Nanobody substitutions against a ubiquitin-like domain

The surface this nanobody covers combines hydrophobic strand residues with neighbouring loops, including the C-terminal tail. It belongs to a ubiquitin-like domain-containing protein from jawed vertebrates (Gnathostomata). All structures and binding effects described here are computed, and none is measured.

Target sequence: MGRTYQVSVIGMQGEKKTIDVANSEEEFNNMTVEKFKKKLAEKLPQEASDLSALRLLYTSKQLNDTDKFSDHGIKDKAIICIIIRLPGGR

Starting nanobody: EVQLLESGGGLVQPGGSLRLSCAASGRTFDIIVMAWFRQAPGKERELVSEIFGNGITVYADSVKGRFTISRDNSKNTLYLQMNSLKPEDTAVYYCNAASRRIRAGDIYWGQGTLVTVSS

This is the structural model for those sequences.
């Protein structure tokens, strides 16, 4: 049923995990970073246990929670890095 | 913190080759991705290639088959081998690194090295 759109994340120890994002291009393009982080918390709870400290990096840019995947040109099978931001850093 | 210093840029004729280097120093063990970006006059900075800590590489469509990214971990040096150069490859090339630092999620940039492809 429908095509699955995916991205890969590079976790804290360098491991690659593939995450199902959406079943349509429209849903994928409109996926917000905030909603995607919630999916990460479900699938990778040890790496995404604190959503407020969780940051995502794509093509050397940190993604804002309100951004859509299409705002950054994120396509099916894109690679996104997980980083952790400590309190006091910006 | 990480310091990045590019070298290897210069003037080359179409069809020629250059090898760019980027020496990284400082707290380099936390680096999770390194990349080359370029900015041509009047254009926005664009990704050329990335190499991740697990060895996966990514290339912009415009450079696939012509450019090769690599990293020598023993020297903390990132390379970009550029072959079959075209005038549209003319740009300032920037080394980029991102670390997973506990106190700050840091993205580092070099000062850039100019590549000019012209007859």
């Amino acid at each position: 049923m429908g095509r699955t759109y995916q991205v890969s994340v590079i976790g804290m120890q360098g491991e690659k995990k593939t995450i199902d994002v959406a079943n349509s291009e429209e849903e994928f393009n409109n996926m917000t970073v905030e909603k995607f982080k919630k999916k990460l918390a479900e699938k990778l709870p040890q790496e995404a246990s604190d959503l407020s400290a969780l940051r995502l990096l794509y093509t050397s840019k940190q993604l804002n929670d309100t951004d859509k995947f299409s705002d950054h040109g994120i396509k099916d099978k894109a690679i996104i890095c997980i980083i952790i931001r400590l309190p006091g850093g910006r | 913190e990480v310091q990045l210093l590019e070298s290897g840029g210069g003037l080359v004729q179409p069809g020629g080759s250059l090898r760019l280097s980027c020496a990284a120093s400082g707290r380099t063990f936390d680096i999770i991705v390194m990349a080359w970006f370029r900015q041509a006059p009047g254009k926005e900075r664009e990704l050329v290639s990335e190499i991740f800590g697990n060895g996966i590489t990514v290339y912009a469509d415009s450079v696939k088959g012509r450019f090769t990214i690599s990293r020598d971990n023993s020297k903390n040096t990132l390379y970009l081998q550029m072959n079959s150069l075209k005038p549209e490859d003319t740009a300032v090339y920037y080394c980029n690194a991102a670390s997973r630092r506990i106190r700050a999620g840091d993205i580092y940039w070099g000062q850039g090295t100019l590549v000019t492809v012209s007859s």

Numbering runs sequentially along each chain and follows no antibody scheme. At the outset, binder I32 (CDR1) and F52 (CDR2) share target C81, while framework F37 and CDR3 residue N96 meet target S60. Further along CDR3, R100 lies against target M12, and I102 forms a backbone hydrogen bond with target L86. Each mutant is compared with the template, meaning the best design so far, and all substitutions are in the binder.

1. I107T, in CDR3, is superior by the score and becomes the template. Isoleucine only grazes the target around S60, whereas threonine rests against that serine and hydrogen-bonds to it. A small hydroxyl-bearing side chain plausibly suits this polar loop. Binder V33 also gains contact with target C81, and binder R101 with target M12.

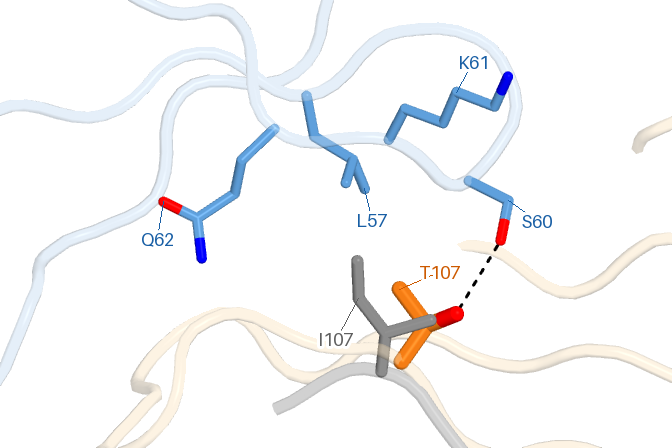
I107T beside target L57, S60, K61 and Q62, with the old side chain gray, the new one orange and target residues blue. Only one of the repeated predictions is pictured each time, with dashes for its possible hydrogen bonds; the discussion ignores those that don't recur across predictions.

2. D106G, also in CDR3, proves inferior by the score. Both residues merely brush target Q62, but the mutant loses the V33 and R101 contacts and the T107 hydrogen bond just acquired. The effect appears indirect, perhaps through a shift in the loop.

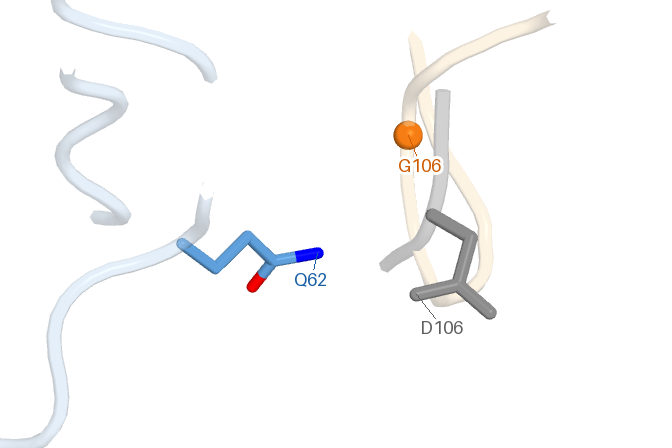
D106G near target Q62.

3. V33H+I102F is far inferior by the score, and no reliable binding arrangement emerges. In the template, V33 in CDR1 meets target C81, while I102 lies against target I83 and pairs its backbone with target I84 and L86. Either ring might crowd its site, but their effects cannot be separated.

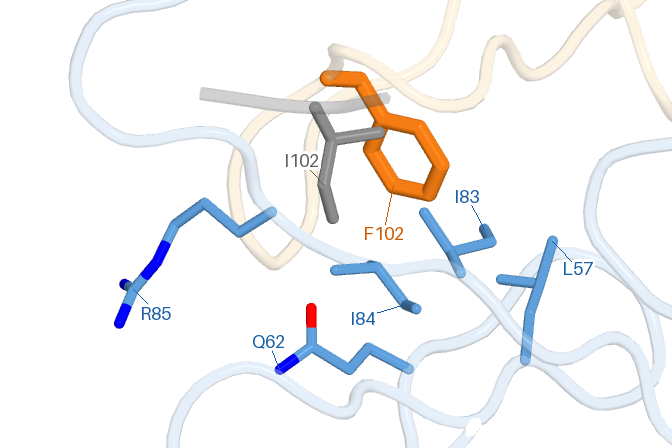
I102F with target L57, Q62, I83, I84 and R85.

4. R101Y+T107L, both in CDR3, leaves the score essentially level, so the template stays. Tyrosine keeps arginine's contacts with target M12 and L86 and adds I84. Leucine gives up the hydrogen bond to target S60 but rests on both S60 and L57, and framework L47 reaches target T59. Extra packing may offset the lost bond.

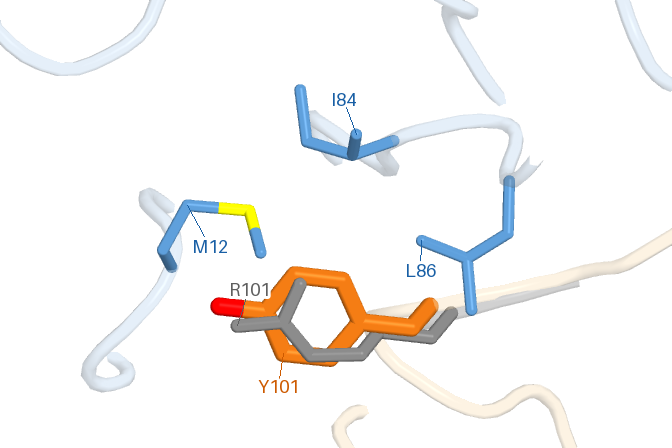
R101Y against target M12, I84 and L86.

5. V33S gives a far inferior score, with no dependable placement on the target. Serine is smaller and more polar than the valine that touches target C81. Since this substitution stands alone, it suggests that nonpolar bulk here matters, for the interface or for supporting the binder's loops.

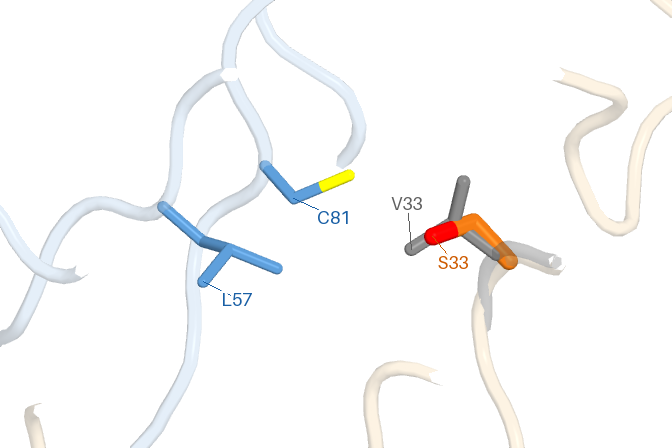
V33S laid onto the earlier design's pose, near target L57 and C81.

6. With E50Y, in CDR2, the mutant is far inferior by the score and cannot be docked with confidence. Glutamate has only a marginal contact with target T59, so the contacts do not explain so large an effect.

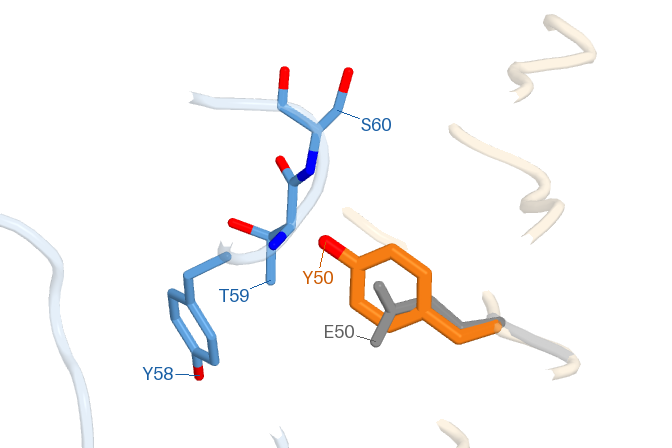
E50Y laid onto the earlier design's pose, near target Y58, T59 and S60.

7. G53L, in CDR2, earns a superior score and is carried forward. Glycine has no persistent contact with the target, while leucine lies against target G14. Having no side chain, that target residue leaves its backbone accessible, and leucine probably gains by covering it.

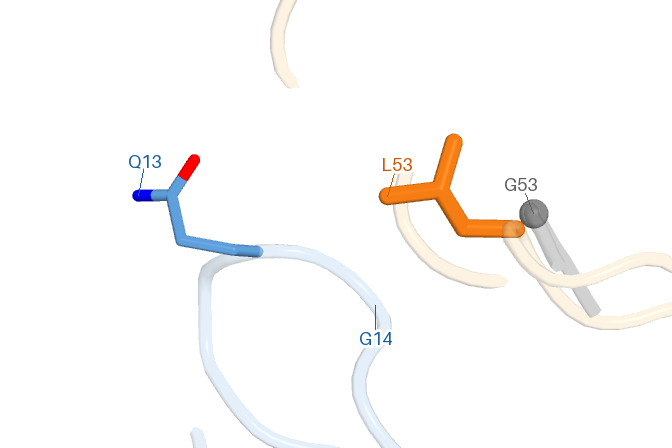
G53L beside target Q13 and G14.

8. E50L is far inferior by the score, again without a trustworthy model of the complex. An aromatic and an aliphatic replacement now have the same result. Glutamate's charge or polarity may therefore serve a purpose that its faint contact with target T59 does not reveal.

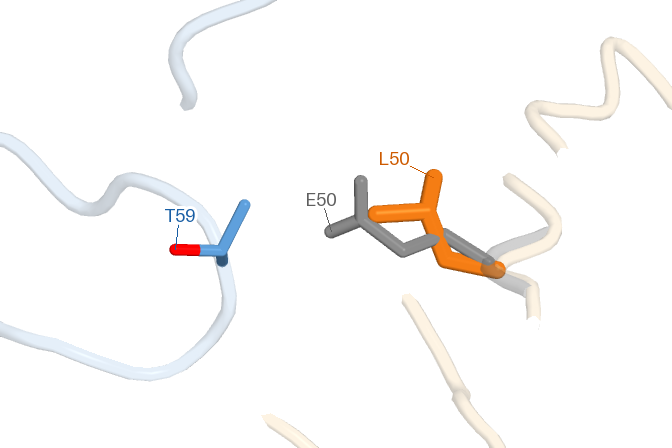
E50L laid onto the earlier design's pose, near target T59.

9. By the score, R100P is far inferior. Arginine lies along target M12, hydrogen-bonds to its backbone, and makes a backbone-to-backbone bond with target I84. Proline retains only the packing, which fits its lack of both a polar side chain and a backbone NH. New contacts appear at target I83 and Q62, but binder I32, V33 and L53 lose their respective contacts with target I10, C81 and G14.

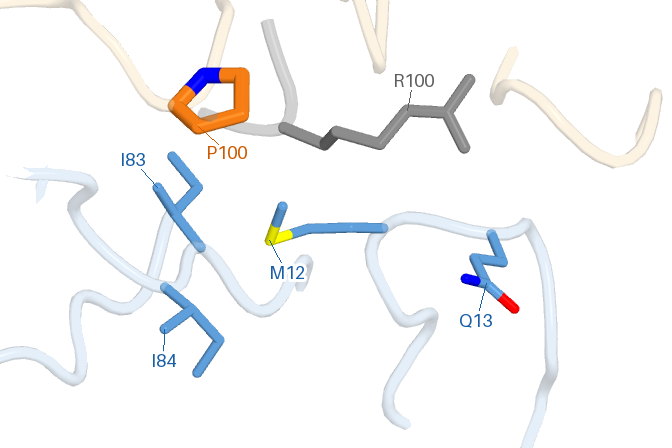
R100P with target M12, Q13, I83 and I84.

10. I102L scores about even with the template and is not adopted. Leucine preserves the backbone bonds to target I84 and L86 and the packing against I83, while exchanging target R85 for Q62. The shared backbone pairing may matter more than where the side chain branches.

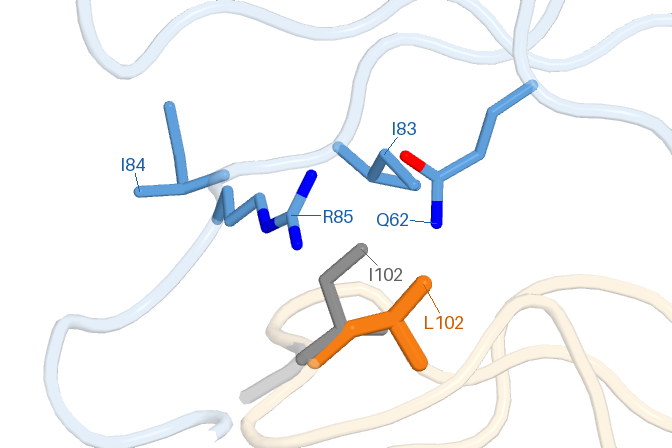
I102L among target Q62, I83, I84 and R85.

11. The CDR3 pair N96T+G105A comes out far inferior by the score, and the binder sits differently on the target. N96 hydrogen-bonds to target S60, whereas threonine only skims target L86 in the new arrangement. The backbone bond from G105 to target Q62 also disappears. Neither substitution can be blamed individually.

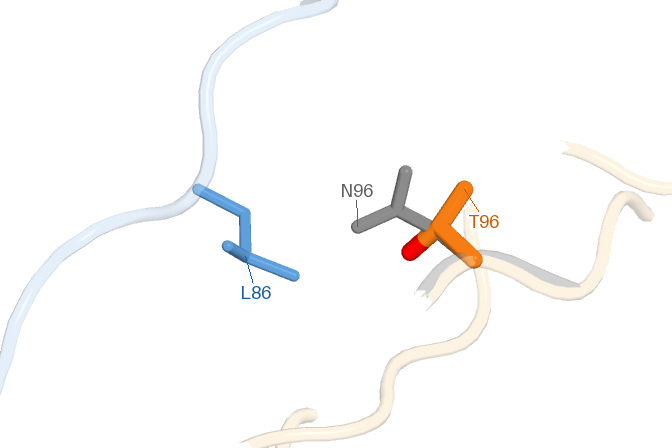
N96T near target L86, with the old binder laid onto the new pose.

12. For D106W+T107S the score is far inferior, and the binder's position becomes uncertain. In this template D106 scarcely reaches target Q62, and T107 rests on target S60. Tryptophan adds considerable bulk and serine removes a methyl group, and either could unsettle this end of CDR3.

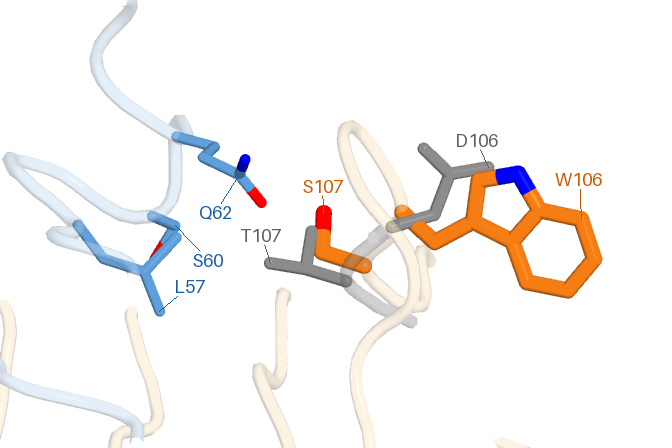
D106W+T107S near target L57, S60 and Q62.

13. S99L+D106G, both in CDR3, is superior by the score and supplies the new template. The contacts do not account for the gain. Position 99 barely meets target I83 before or after, glycine loses aspartate's faint touch on target Q62, and binder I102 stops packing against target I83. D106G alone is inferior on an earlier template, so context seems to matter, but S99L is never tested separately.

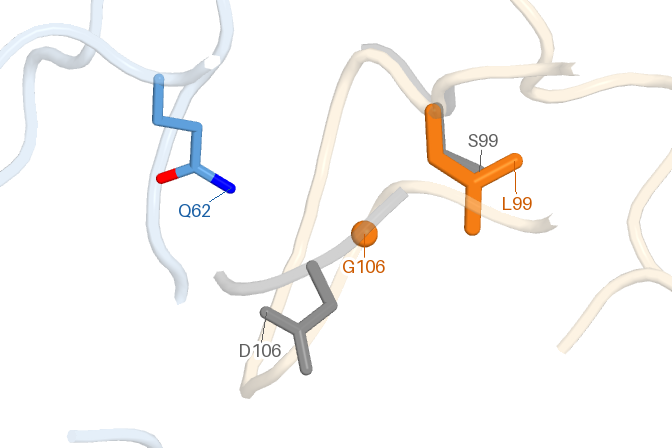
S99L+D106G with target Q62.

14. G105D makes no appreciable difference to the score, and glycine stays. Its backbone hydrogen bond to target Q62 gives way to a glancing contact from aspartate. That bond appears dispensable in this template.

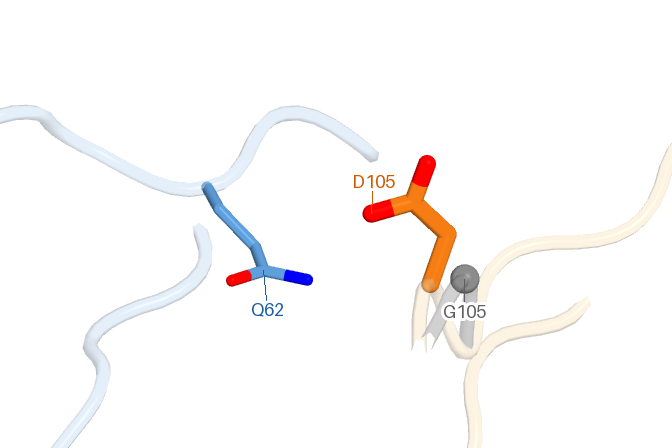
G105D near target Q62.

15. I32L+R100N yields a far inferior score. Leucine keeps target C81 but loses target I10. Asparagine reproduces arginine's contacts with target M12 and I84, and binder I102 regains target I83. The visible loss points toward position 32, where isoleucine's branching may fit the hydrophobic strands better, although the shorter side chain at 100 could also contribute.

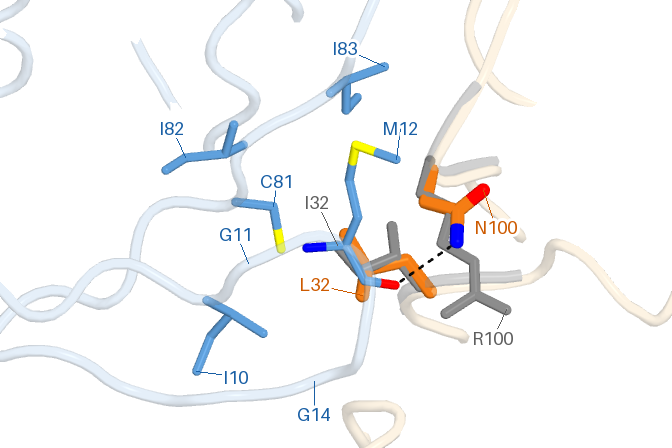
I32L+R100N with target I10, G11, M12, G14, C81, I82 and I83.

16. F52Y+I102M is inferior by the score. Tyrosine keeps phenylalanine's contacts with target I10, I79 and C81, though it brings a hydroxyl to a nonpolar patch. Methionine preserves the backbone pairing but trades target R85 for Q62. Binder G106 and T107 gain hydrogen bonds to target Q62 and S60, while binder V33 loses target C81 and binder R101 loses target M12. The lost packing may outweigh the new bonds, whichever substitution causes it.

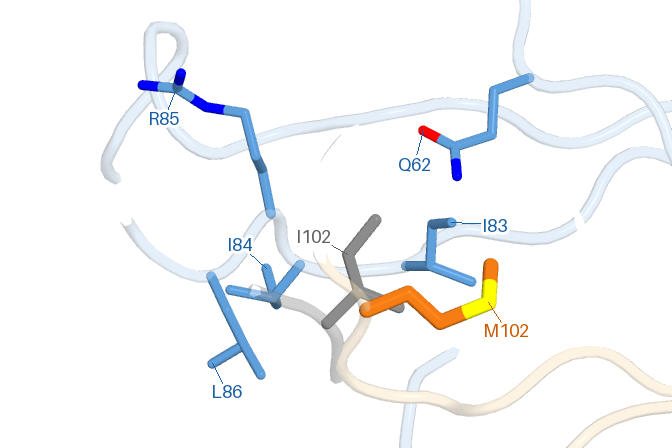
I102M with target Q62, I83, I84, R85 and L86.

17. R100Q+A104K, in CDR3, roughly matches the template by the score and is not retained. Glutamine keeps the packing on target M12 and the backbone bond to I84, but redirects its side-chain bonding from the backbone of M12 to that of target G11 and I82. Lysine only brushes the target's tail at R85, G89 and R90, and binder I102 regains target I83. Arginine's charge thus seems unnecessary at 100, at least with lysine at 104.

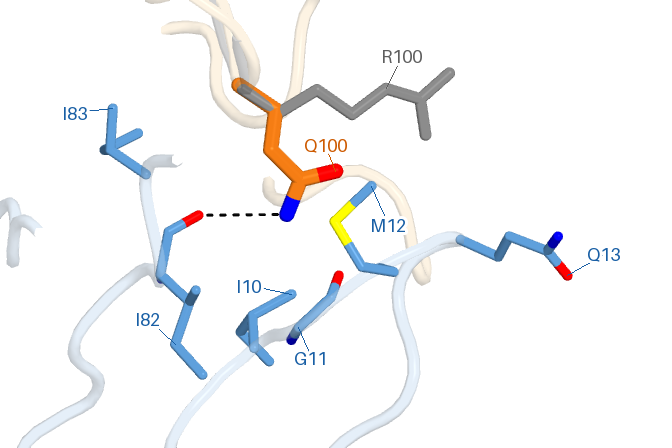
R100Q with target I10, G11, M12, Q13, I82 and I83.

The best design overall is mutant 13, which carries G53L+S99L+D106G+I107T. It is far superior to the starting nanobody by the score, and its interface is predicted with confidence.

Final nanobody: EVQLLESGGGLVQPGGSLRLSCAASGRTFDIIVMAWFRQAPGKERELVSEIFLNGITVYADSVKGRFTISRDNSKNTLYLQMNSLKPEDTAVYYCNAALRRIRAGGTYWGQGTLVTVSS

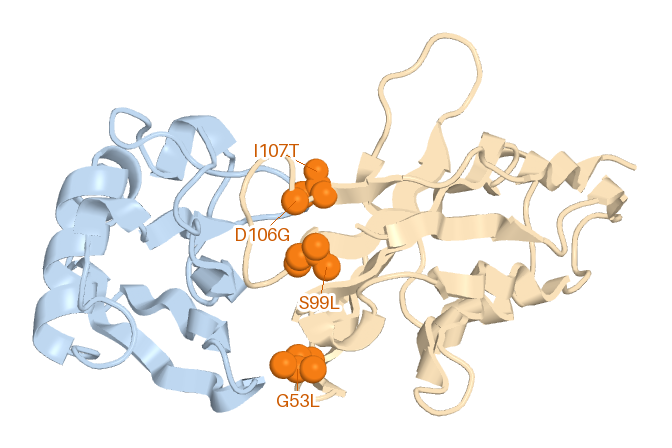
The final complex, with the target pale blue, the binder pale orange and side chains that differ from the start as orange spheres.

On the target's strands, the predictions favor closely fitted nonpolar side chains: binder I32, V33 and F52 over target I10, I79 and C81, with binder L53 covering target G14. Along the target's last strand and tail, they favor backbone pairing from binder positions 100 and 102 to target I84 and L86. Isoleucine or leucine serves at 102. Position 100 appears to need a side chain that can both lie along target M12 and hydrogen-bond to nearby backbone, as arginine or glutamine does.

At target S60, the favored design keeps binder F37 for packing and N96 for a hydrogen bond. Threonine is preferred to isoleucine at binder position 107, although its own contact does not persist in the final model. The predictions also favor the pair L99 and G106 and the retention of E50, for reasons the contacts leave open. They argue against serine at 33, tyrosine or leucine at 50 and proline at 100, and they advise caution with changes at 32 and 96 or large rings at 33, 102 and 106, which are tested only in pairs.